A binder for this site on a thioredoxin family protein from Poseidonibacter lekithochrous faces a mixed chemical problem. A tryptophan and several aliphatic side chains lie among charged residues and stretches of loop backbone, so nonpolar surface has to be covered without stranding polar groups. All structures and binding outcomes described here are computed, and none is measured.

Target sequence: MFKTIFISLLLISNIFAFEHLNENNFDEKIKKGNTVVKFYATWCDICKETSNNLSKSKIDKDLNLSIYKVDIGEEVYLTKKYDAITIPLFIYFKDGKEIAREDAIKTTEQIEDSFNKYFQ

Starting binder, a 90-residue minibinder: DDDEDEEPPPDATEDERIAQYLKRARDRLGRELQNLKALADAAAKSDSEASRAFAERLEKEVKELSEDFFGLILDYKEYKREREREKAAQ

Backbone model:
């Protein structure tokens, strides 16, 4: 019983853990499938709110979605390439091609609606 | 207080002090850059031709400030790397 609960908690943790991307792994990570990249900074209070709402979002597993993040305070090349100064910024990729971007504060419902809109 | 900057520890090395000051400068500049960009975007959406012309000037300032922001990122990362080299060379 205790070990079963432990395993379940680890699985939930993995669902909400978002990998950081940098200039070396970005292209490979977005190359195939449906991908969302969130551009943020640690000093950005509205980014913190949006990240909390993302962590609470119920994401349809059938979307086969990968979610990553980029810290603009650490990633000069990616921030310039995507003009990612206005944060929080969500960029949506399908098979390595940008298909949309959204640069507004997002509630949990808005996040769920956007993911379905772009990838369903 | 949300605006109060982090101070370096009293026993920080000079490289650690410089790195902390660069981090504080980067973060403050990043906040101001985002605020200025928001103002430029609002002015660009104005019905007033004068406000839209002013938005073009603000966009130039945003571009210049963003290069300073990127410069501070690189400077901060270089001072962090130098500190790590010094620790490894002991």
């Amino acid at each position: 019983m205790f070990k079963t609960i432990f395993i379940s908690l680890l699985l939930i943790s993995n669902i909400f853990a978002f990998e950081h991307l940098n200039e070396n792994n970005f292209d490979e990570k977005i190359k195939k499938g449906n991908t969302v990249v969130k551009f943020y900074a640690t000093w950005c209070d509205i980014c913190k709110e949006t990240s909390n709402n993302l962590s609470k979002s119920k994401i349809d597993k059938d979307l086969n979605l990968s979610i990553y993040k980029v810290d603009i305070g650490e990633e000069v090349y990616l921030t310039k390439k995507y003009d990612a100064i206005t944060i929080p910024l969500f960029i949506y990729f399908k098979d390595g091609k940008e298909i949309a971007r959204e640069d507004a504060i997002k509630t949990t419902e808005q996040i769920e609606d956007s993911f379905n809109k772009y990838f369903q | 207080d949300d605006d109060e900057d982090e101070e370096p520890p009293p026993d920080a090395t000079e490289d650690e002090r410089i790195a902390q000051y660069l981090k504080r400068a980067r973060d403050r500049l990043g906040r101001e850059l985002q605020n200025l960009k928001a103002l430029a975007d609002a002015a660009a959406k104005s019905d007033s031709e004068a406000s839209r012309a002013f938005a073009e000037r603000l966009e130039k300032e945003v571009k210049e400030l963003s290069e300073d922001f990127f410069g501070l990122i690189l400077d901060y990362k270089e001072y962090k790397r130098e500190r790590e080299r010094e620790k490894a060379a002991q």

The starting design engages the target with two helices. From the first, Arg26 pairs with target Glu74, Asp27 and Arg31 contact target Trp43, Leu33 rests on target Ile85, and Gln34 meets target Ile87. The second contributes Phe69, Phe70, Ile73, Leu74 and Lys77, with Glu67 forming a salt bridge to target Lys80. Each candidate is made from, and compared with, the best binder so far, called the working design.

The first candidate has serine in place of Phe69, and its predicted target engagement is greatly reduced. Phe69, on the second helix, lies against target Trp43 and Ile72, whereas the serine variant has no reliable bound arrangement. A small hydroxyl side chain probably leaves this nonpolar patch uncovered.

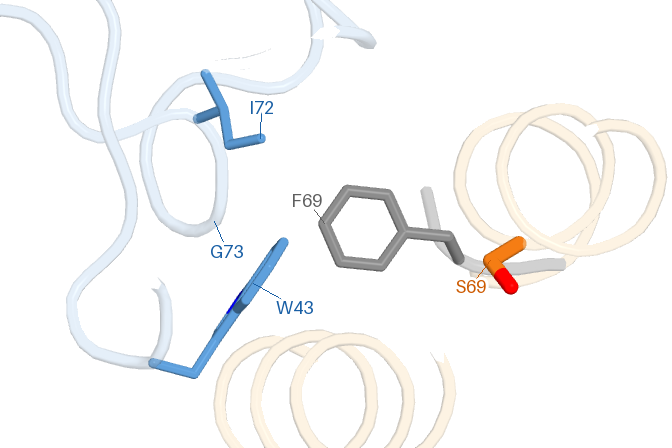
Serine (new side chain, orange) in place of Phe69 (old side chain, gray), with target Trp43, Ile72 and Gly73 in blue. In every panel, a dashed line is a polar contact in that particular model; the discussion ignores those that don't recur across predictions.

Should arginine be adopted in place of binder Lys80, the target is expected to be held much more weakly. This second-helix lysine has no persistent target contact, yet the variant cannot be placed with confidence. The contacts do not explain the result.

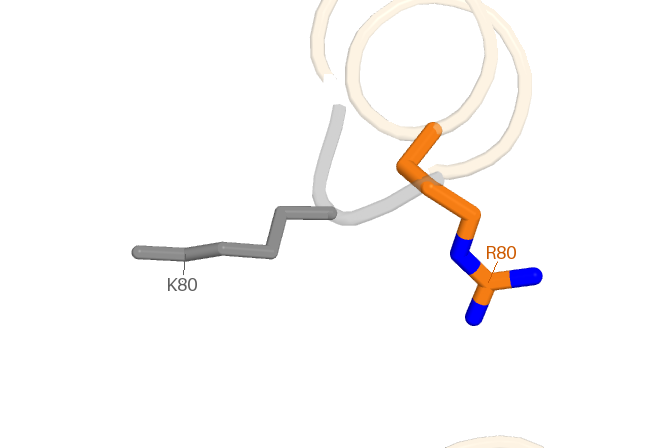
Arginine in place of binder Lys80, overlaid on the earlier design's pose, with no target residue near enough to draw.

Introduced together, histidine in place of Gln34 and tyrosine in place of Phe70 give a severely compromised predicted affinity. His34 keeps the hydrogen bond to the backbone of target Ile87 and adds packing against target Trp43 and Thr86. Tyr70 still covers target Val76, Thr79 and Lys80 but no longer reaches Ile85, and binder Phe69 loses contact with target Trp43. Neither substitution can be blamed separately.

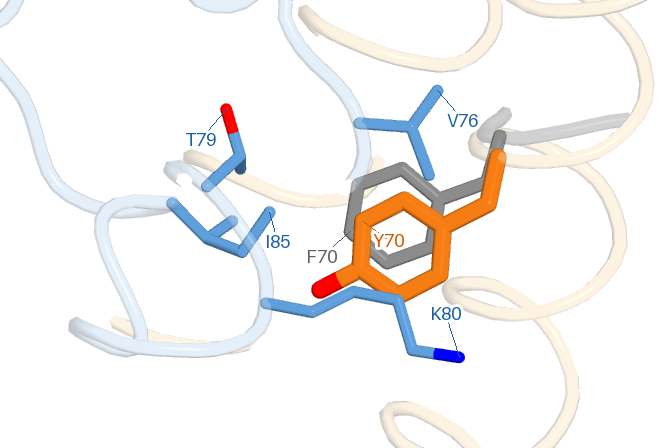
Tyrosine in place of Phe70, with target Val76, Thr79, Lys80 and Ile85.

With valine in place of Phe70, the modelled association seems to deteriorate sharply. The phenyl ring spans target Val76, Thr79, Lys80 and Ile85, and without it no dependable complex emerges. Valine is also nonpolar, but is presumably too short to cover this surface.

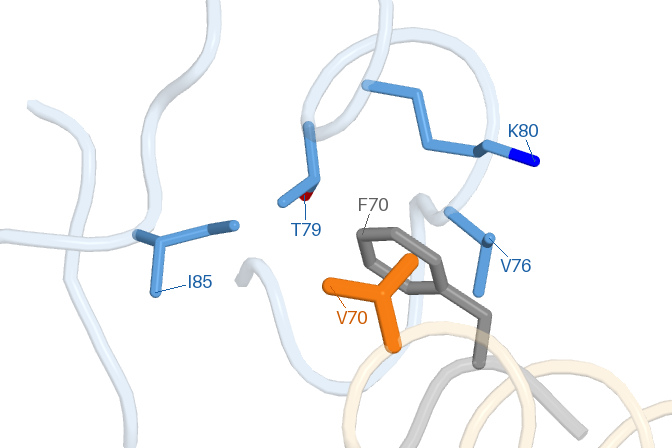
Valine in place of Phe70, with target Val76, Thr79, Lys80 and Ile85.

In the variant with leucine in place of Ala38, the predicted bond with the target is weaker than in the working design. Neither side chain at this first-helix position touches the target consistently, so the contacts offer no reason for the decline.

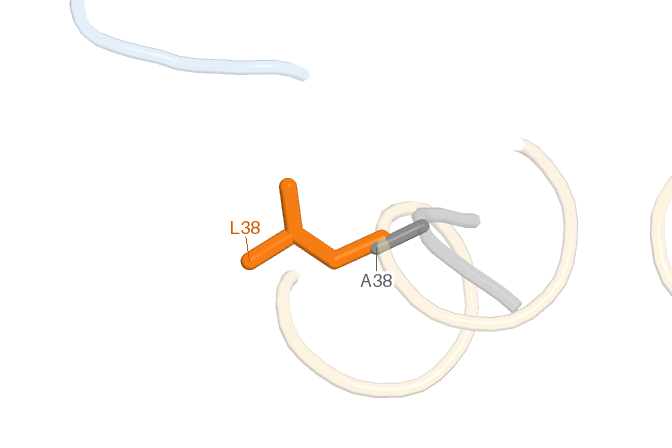
Leucine in place of Ala38, with no target residue in drawing range.

Alanine in place of Ser66, combined with tyrosine in place of Phe69, is predicted to make the binder stick more tightly. Position 66 only grazes target Ile85, before and after. Tyr69 gives up contact with target Ile72, but keeps a ring against target Trp43 and adds a hydrogen bond to it. That bond is a plausible source of the gain, although alanine also favors helix formation and the two effects are not separated. Both substitutions enter the working design.

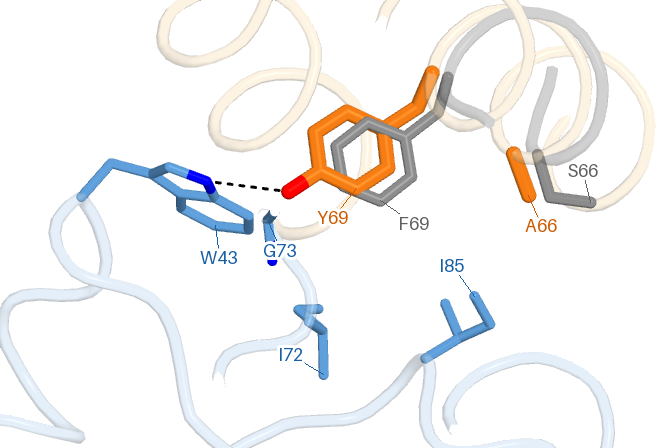
Tyrosine in place of Phe69 and alanine in place of Ser66, with target Trp43, Ile72, Gly73 and Ile85.

Leucine in place of Ala19 improves computed target engagement. Neither residue at this first-helix position makes a steady target contact, and binder Tyr69 loses its packing against target Trp43 while retaining the hydrogen bond. The contacts do not account for the gain, which might arise within the binder itself. Leu19 is carried forward.

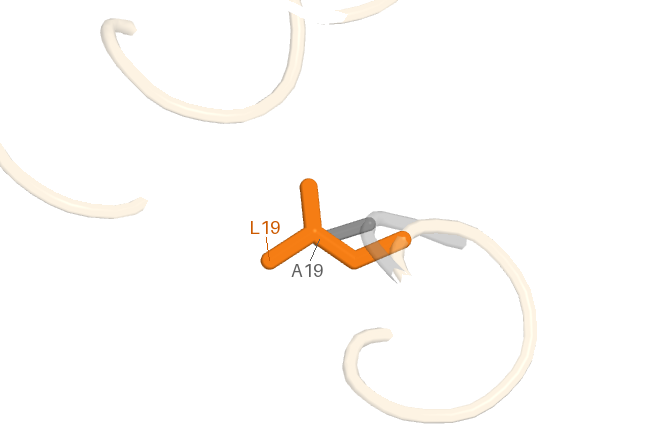
Leucine in place of Ala19, with no target residue close enough to show.

If arginine is used in place of Tyr69, the predicted hold on the target is far weaker. The hydrogen bond to target Trp43 gives way to one with the backbone of target Ala84. A flexible, charged side chain appears to be a poor replacement for a ring beside the tryptophan, even when it finds another partner.

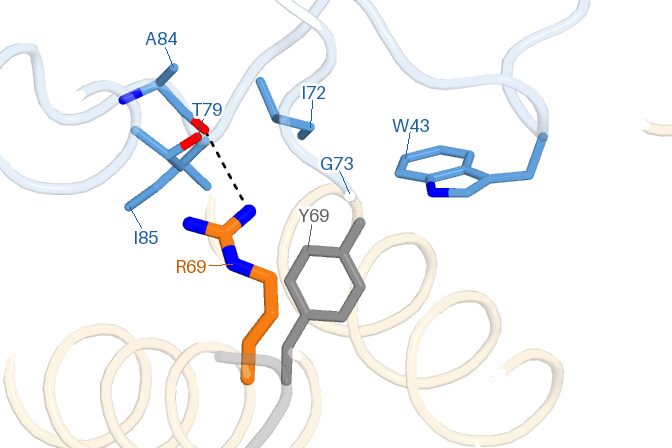
Arginine in place of Tyr69, with target Trp43, Ile72, Gly73, Thr79, Ala84 and Ile85.

Aspartate in place of Phe70 gives a heavily compromised modelled affinity. Phe70 at this stage covers target Val76, Thr79 and Lys80, of which aspartate reaches only Val76. The binder shifts, and Glu67 loses its salt bridge to target Lys80, Tyr69 its hydrogen bond to target Trp43, and Ile73 its packing on target Gly73. A short carboxylate is probably ill suited to this largely nonpolar surface.

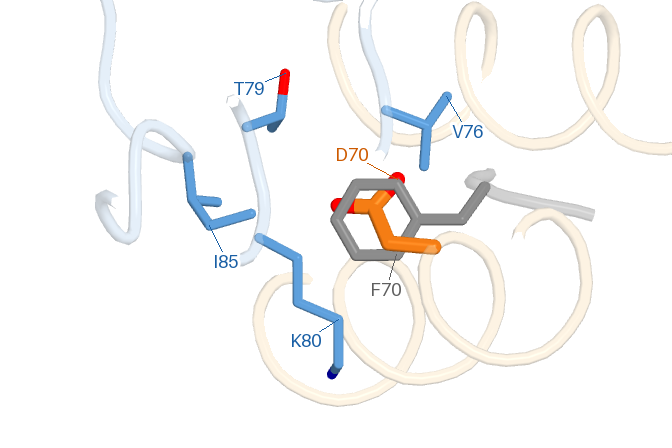
Aspartate in place of Phe70, with target Val76, Thr79, Lys80 and Ile85.

With arginine in place of binder Lys80, now alongside Leu19, Ala66 and Tyr69, the computed association seems to improve. The lysine has no lasting partner, while the arginine forms a salt bridge with target Glu74, perhaps helped by its longer reach and broad guanidinium group. The same substitution fared much worse in the starting design, so its effect evidently depends on the surrounding sequence. Arg80 joins the working design.

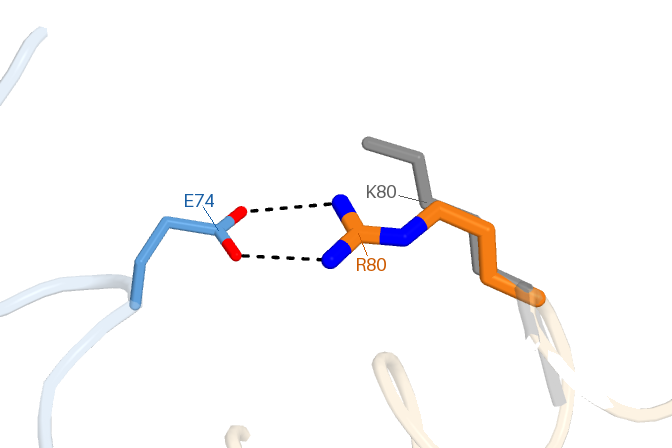
Arginine in place of binder Lys80, with target Glu74.

In the candidate with asparagine in place of both Lys37 and Arg80, predicted binding is much weaker than in the working design. On the first helix, Asn37 hydrogen-bonds to target Thr86, which the lysine only brushed, and binder Phe70 regains contact with target Ile85. Asn80, however, loses the salt bridge to target Glu74. That loss may contribute, but the paired substitutions prevent a firm assignment.

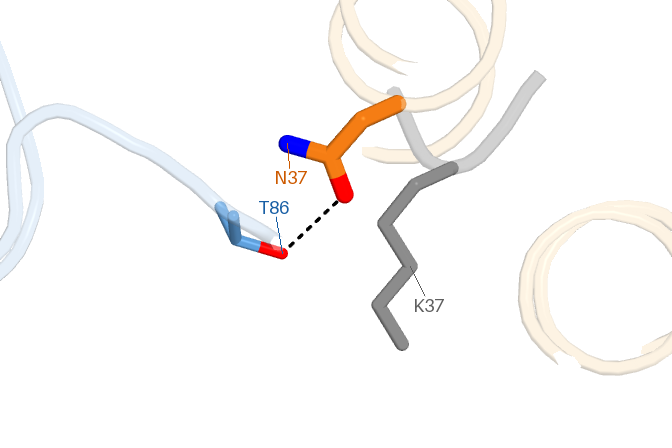
Asparagine in place of Lys37, with target Thr86.

Put simply, glutamate in place of Lys77 makes the binder stick far less tightly in the prediction. Lys77, on the second helix, packs against target Glu74 and hydrogen-bonds to its backbone; glutamate does neither. Binder Arg26 and Arg80 also lose their salt bridges to that residue, and Arg26 leaves target Gly73. Repulsion between carboxylates may compound the loss of the lysine's own contacts.

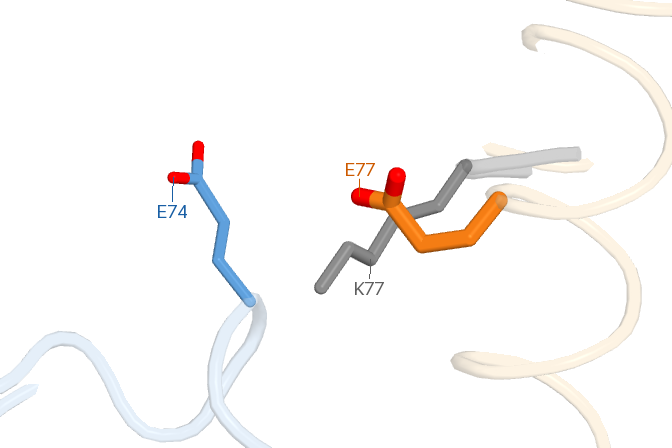
Glutamate in place of Lys77, with target Glu74.

Glutamate in place of Arg80 reduces modelled target engagement. The salt bridge from this position to target Glu74 disappears, as expected on reversing the charge. Binder Tyr76 gains a hydrogen bond to that glutamate, and binder Lys77 trades its backbone hydrogen bond for a salt bridge to it. This rearrangement may explain why the penalty is smaller than for the same charge reversal at position 77.

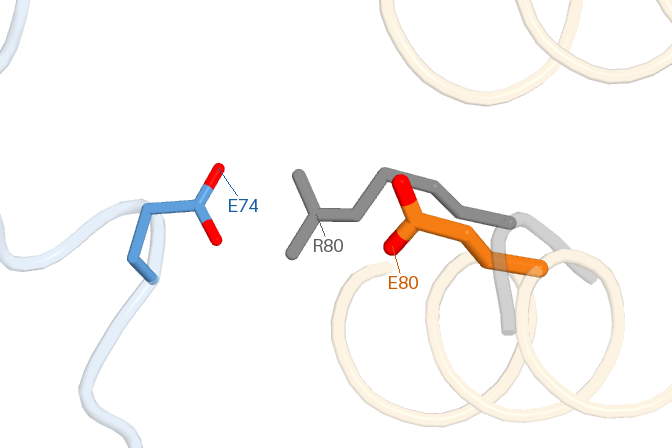
Glutamate in place of Arg80, with target Glu74.

Should arginine be adopted in place of Gln34, the expected grip on the target is much weaker. In the working design, Gln34 lies against target Trp43 and hydrogen-bonds to the backbone of target Ile87, while the arginine variant yields no trustworthy placement. The longer, charged side chain probably cannot fit where the neutral amide does.

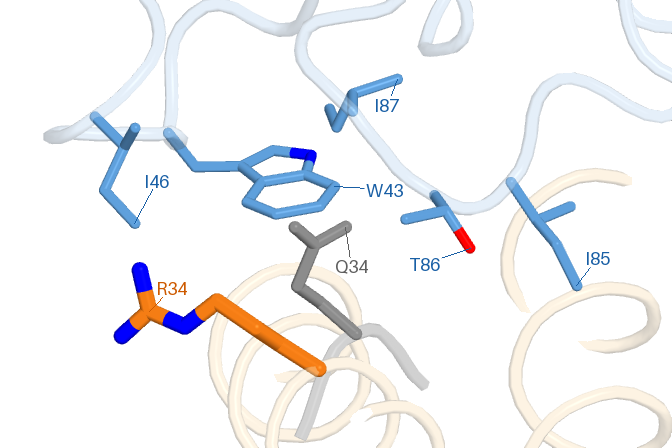
Arginine in place of Gln34, overlaid on the earlier design's pose, with target Trp43, Ile46, Ile85, Thr86 and Ile87.

Introduced into the first helix, isoleucine in place of Gly30 greatly compromises predicted affinity. Glycine makes only marginal contact with target Trp43, whereas isoleucine packs against target Trp43, Ile72 and Ile87. The binder moves, bringing its Lys37 onto target Thr86 and its Phe70 onto target Ile85. At the same time, Gln34 and Tyr69 lose their contacts with target Trp43, and Ile73 leaves target Gly73. The added bulk seems to wedge the helix out of position, despite the new nonpolar contacts.

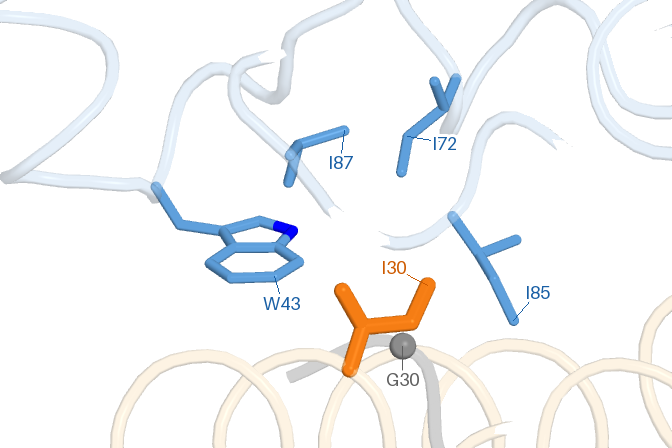
Isoleucine in place of Gly30, with the previous binder overlaid on the new pose, and target Trp43, Ile72, Ile85 and Ile87.

With tyrosine in place of Lys77, the computed association seems to deteriorate markedly. Tyrosine reproduces none of the lysine's contacts with target Glu74. Binder Ile73 also loses that residue and Tyr69 loses its hydrogen bond to target Trp43, although Phe70 gains target Ile85. Since a neutral ring and an acid both fare poorly here, the lysine's flexible chain and terminal amine appear to matter in their own right.

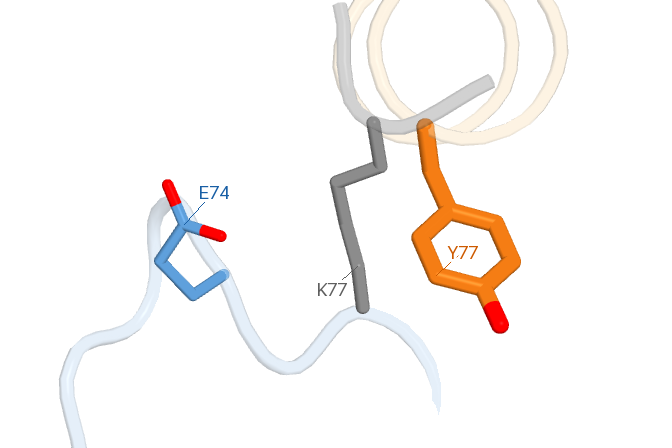
Tyrosine in place of Lys77, with target Glu74.

In the variant with methionine in place of Tyr69, the modelled bond with the target is far weaker. Methionine lacks the hydroxyl that bonds to target Trp43, and no well-defined complex results. Phenylalanine also lacks it yet supports a bound arrangement, which, with the serine and arginine results, suggests a need for an aromatic ring.

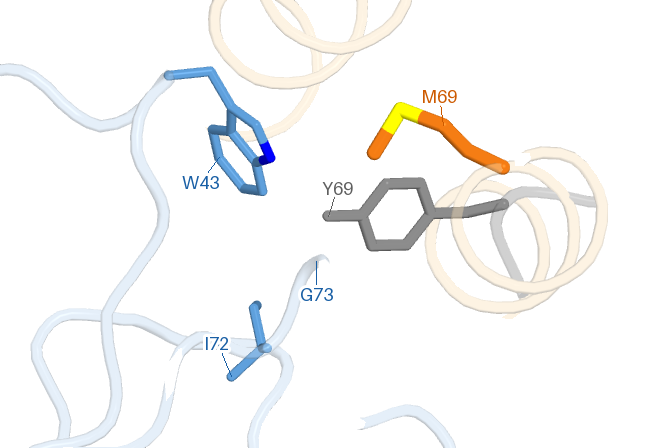
Methionine in place of Tyr69, with target Trp43, Ile72 and Gly73.

Methionine in place of Phe70 is predicted to make the binder stick less tightly. It covers target Val76, Thr79 and Lys80 just as the ring does, which may be why it costs less than valine or aspartate. The identity of the contacts does not explain the remaining deficit, though a flexible chain may pack less well than a rigid ring.

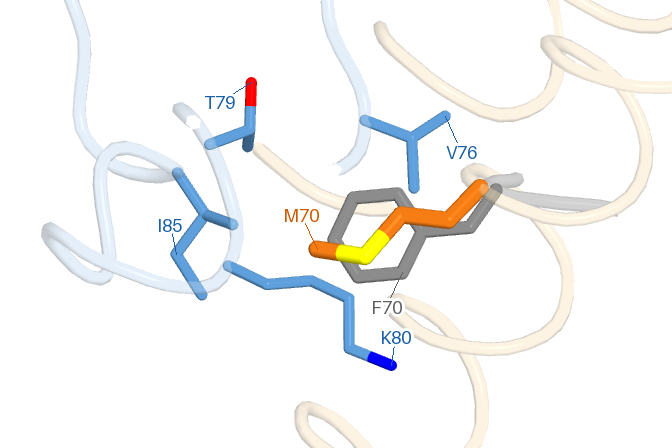
Methionine in place of Phe70, with target Val76, Thr79, Lys80 and Ile85.

Serine in place of Gln34 strongly reduces predicted target engagement. It still touches target Trp43 but loses the hydrogen bond to the backbone of target Ile87, probably because it is too short. The binder shifts, separating its Glu67 from target Lys80 and its Ile73 from target Glu74.

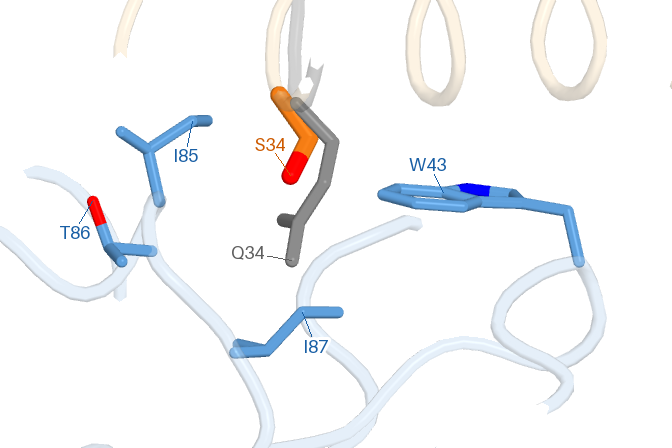
Serine in place of Gln34, with target Trp43, Ile85, Thr86 and Ile87.

The best design overall carries Leu19, Ala66, Tyr69 and Arg80. Its predicted binding is far better than that of the starting design, and its interface is modelled with confidence. Asp2, in a binder loop, also forms a salt bridge with target Lys48, although it lies near the like-charged target Asp45.

Final sequence: DDDEDEEPPPDATEDERILQYLKRARDRLGRELQNLKALADAAAKSDSEASRAFAERLEKEVKELAEDYFGLILDYKEYRREREREKAAQ

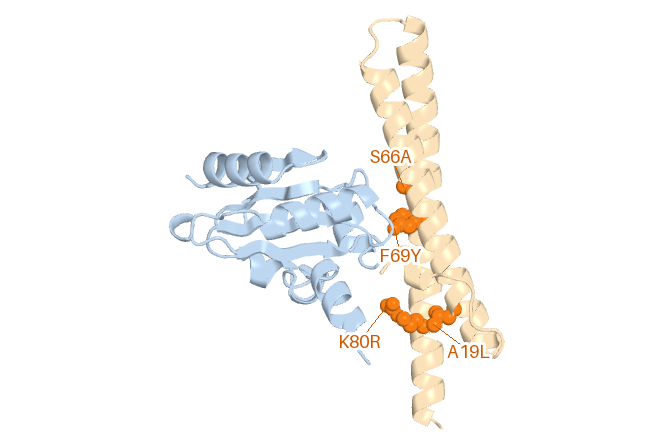
The final complex, with the target in pale blue, the binder in pale orange and side chains that differ from the start as orange spheres.

Around target Trp43, the predictions favor an aromatic ring at binder position 69, with tyrosine in the best design, and glutamine at 34 to reach the backbone of target Ile87. They also favor glycine over bulky isoleucine at 30. Over target Val76, Thr79 and Lys80, they favor phenylalanine at 70, with methionine a poorer alternative. Around target Glu74, they favor lysine at 77 and, once Leu19, Ala66 and Tyr69 are present, arginine at 80. Binder Arg26, Asp27, Arg31, Leu33, Glu67, Ile73 and Leu74 supply further contacts, but their preferences are untested. The predictions disfavor short or charged side chains at 69 and 70, serine or arginine at 34, tyrosine at 77, and acids facing target Glu74. Away from the contact surface, they favor leucine at 19 but not at 38, for reasons the contacts do not reveal.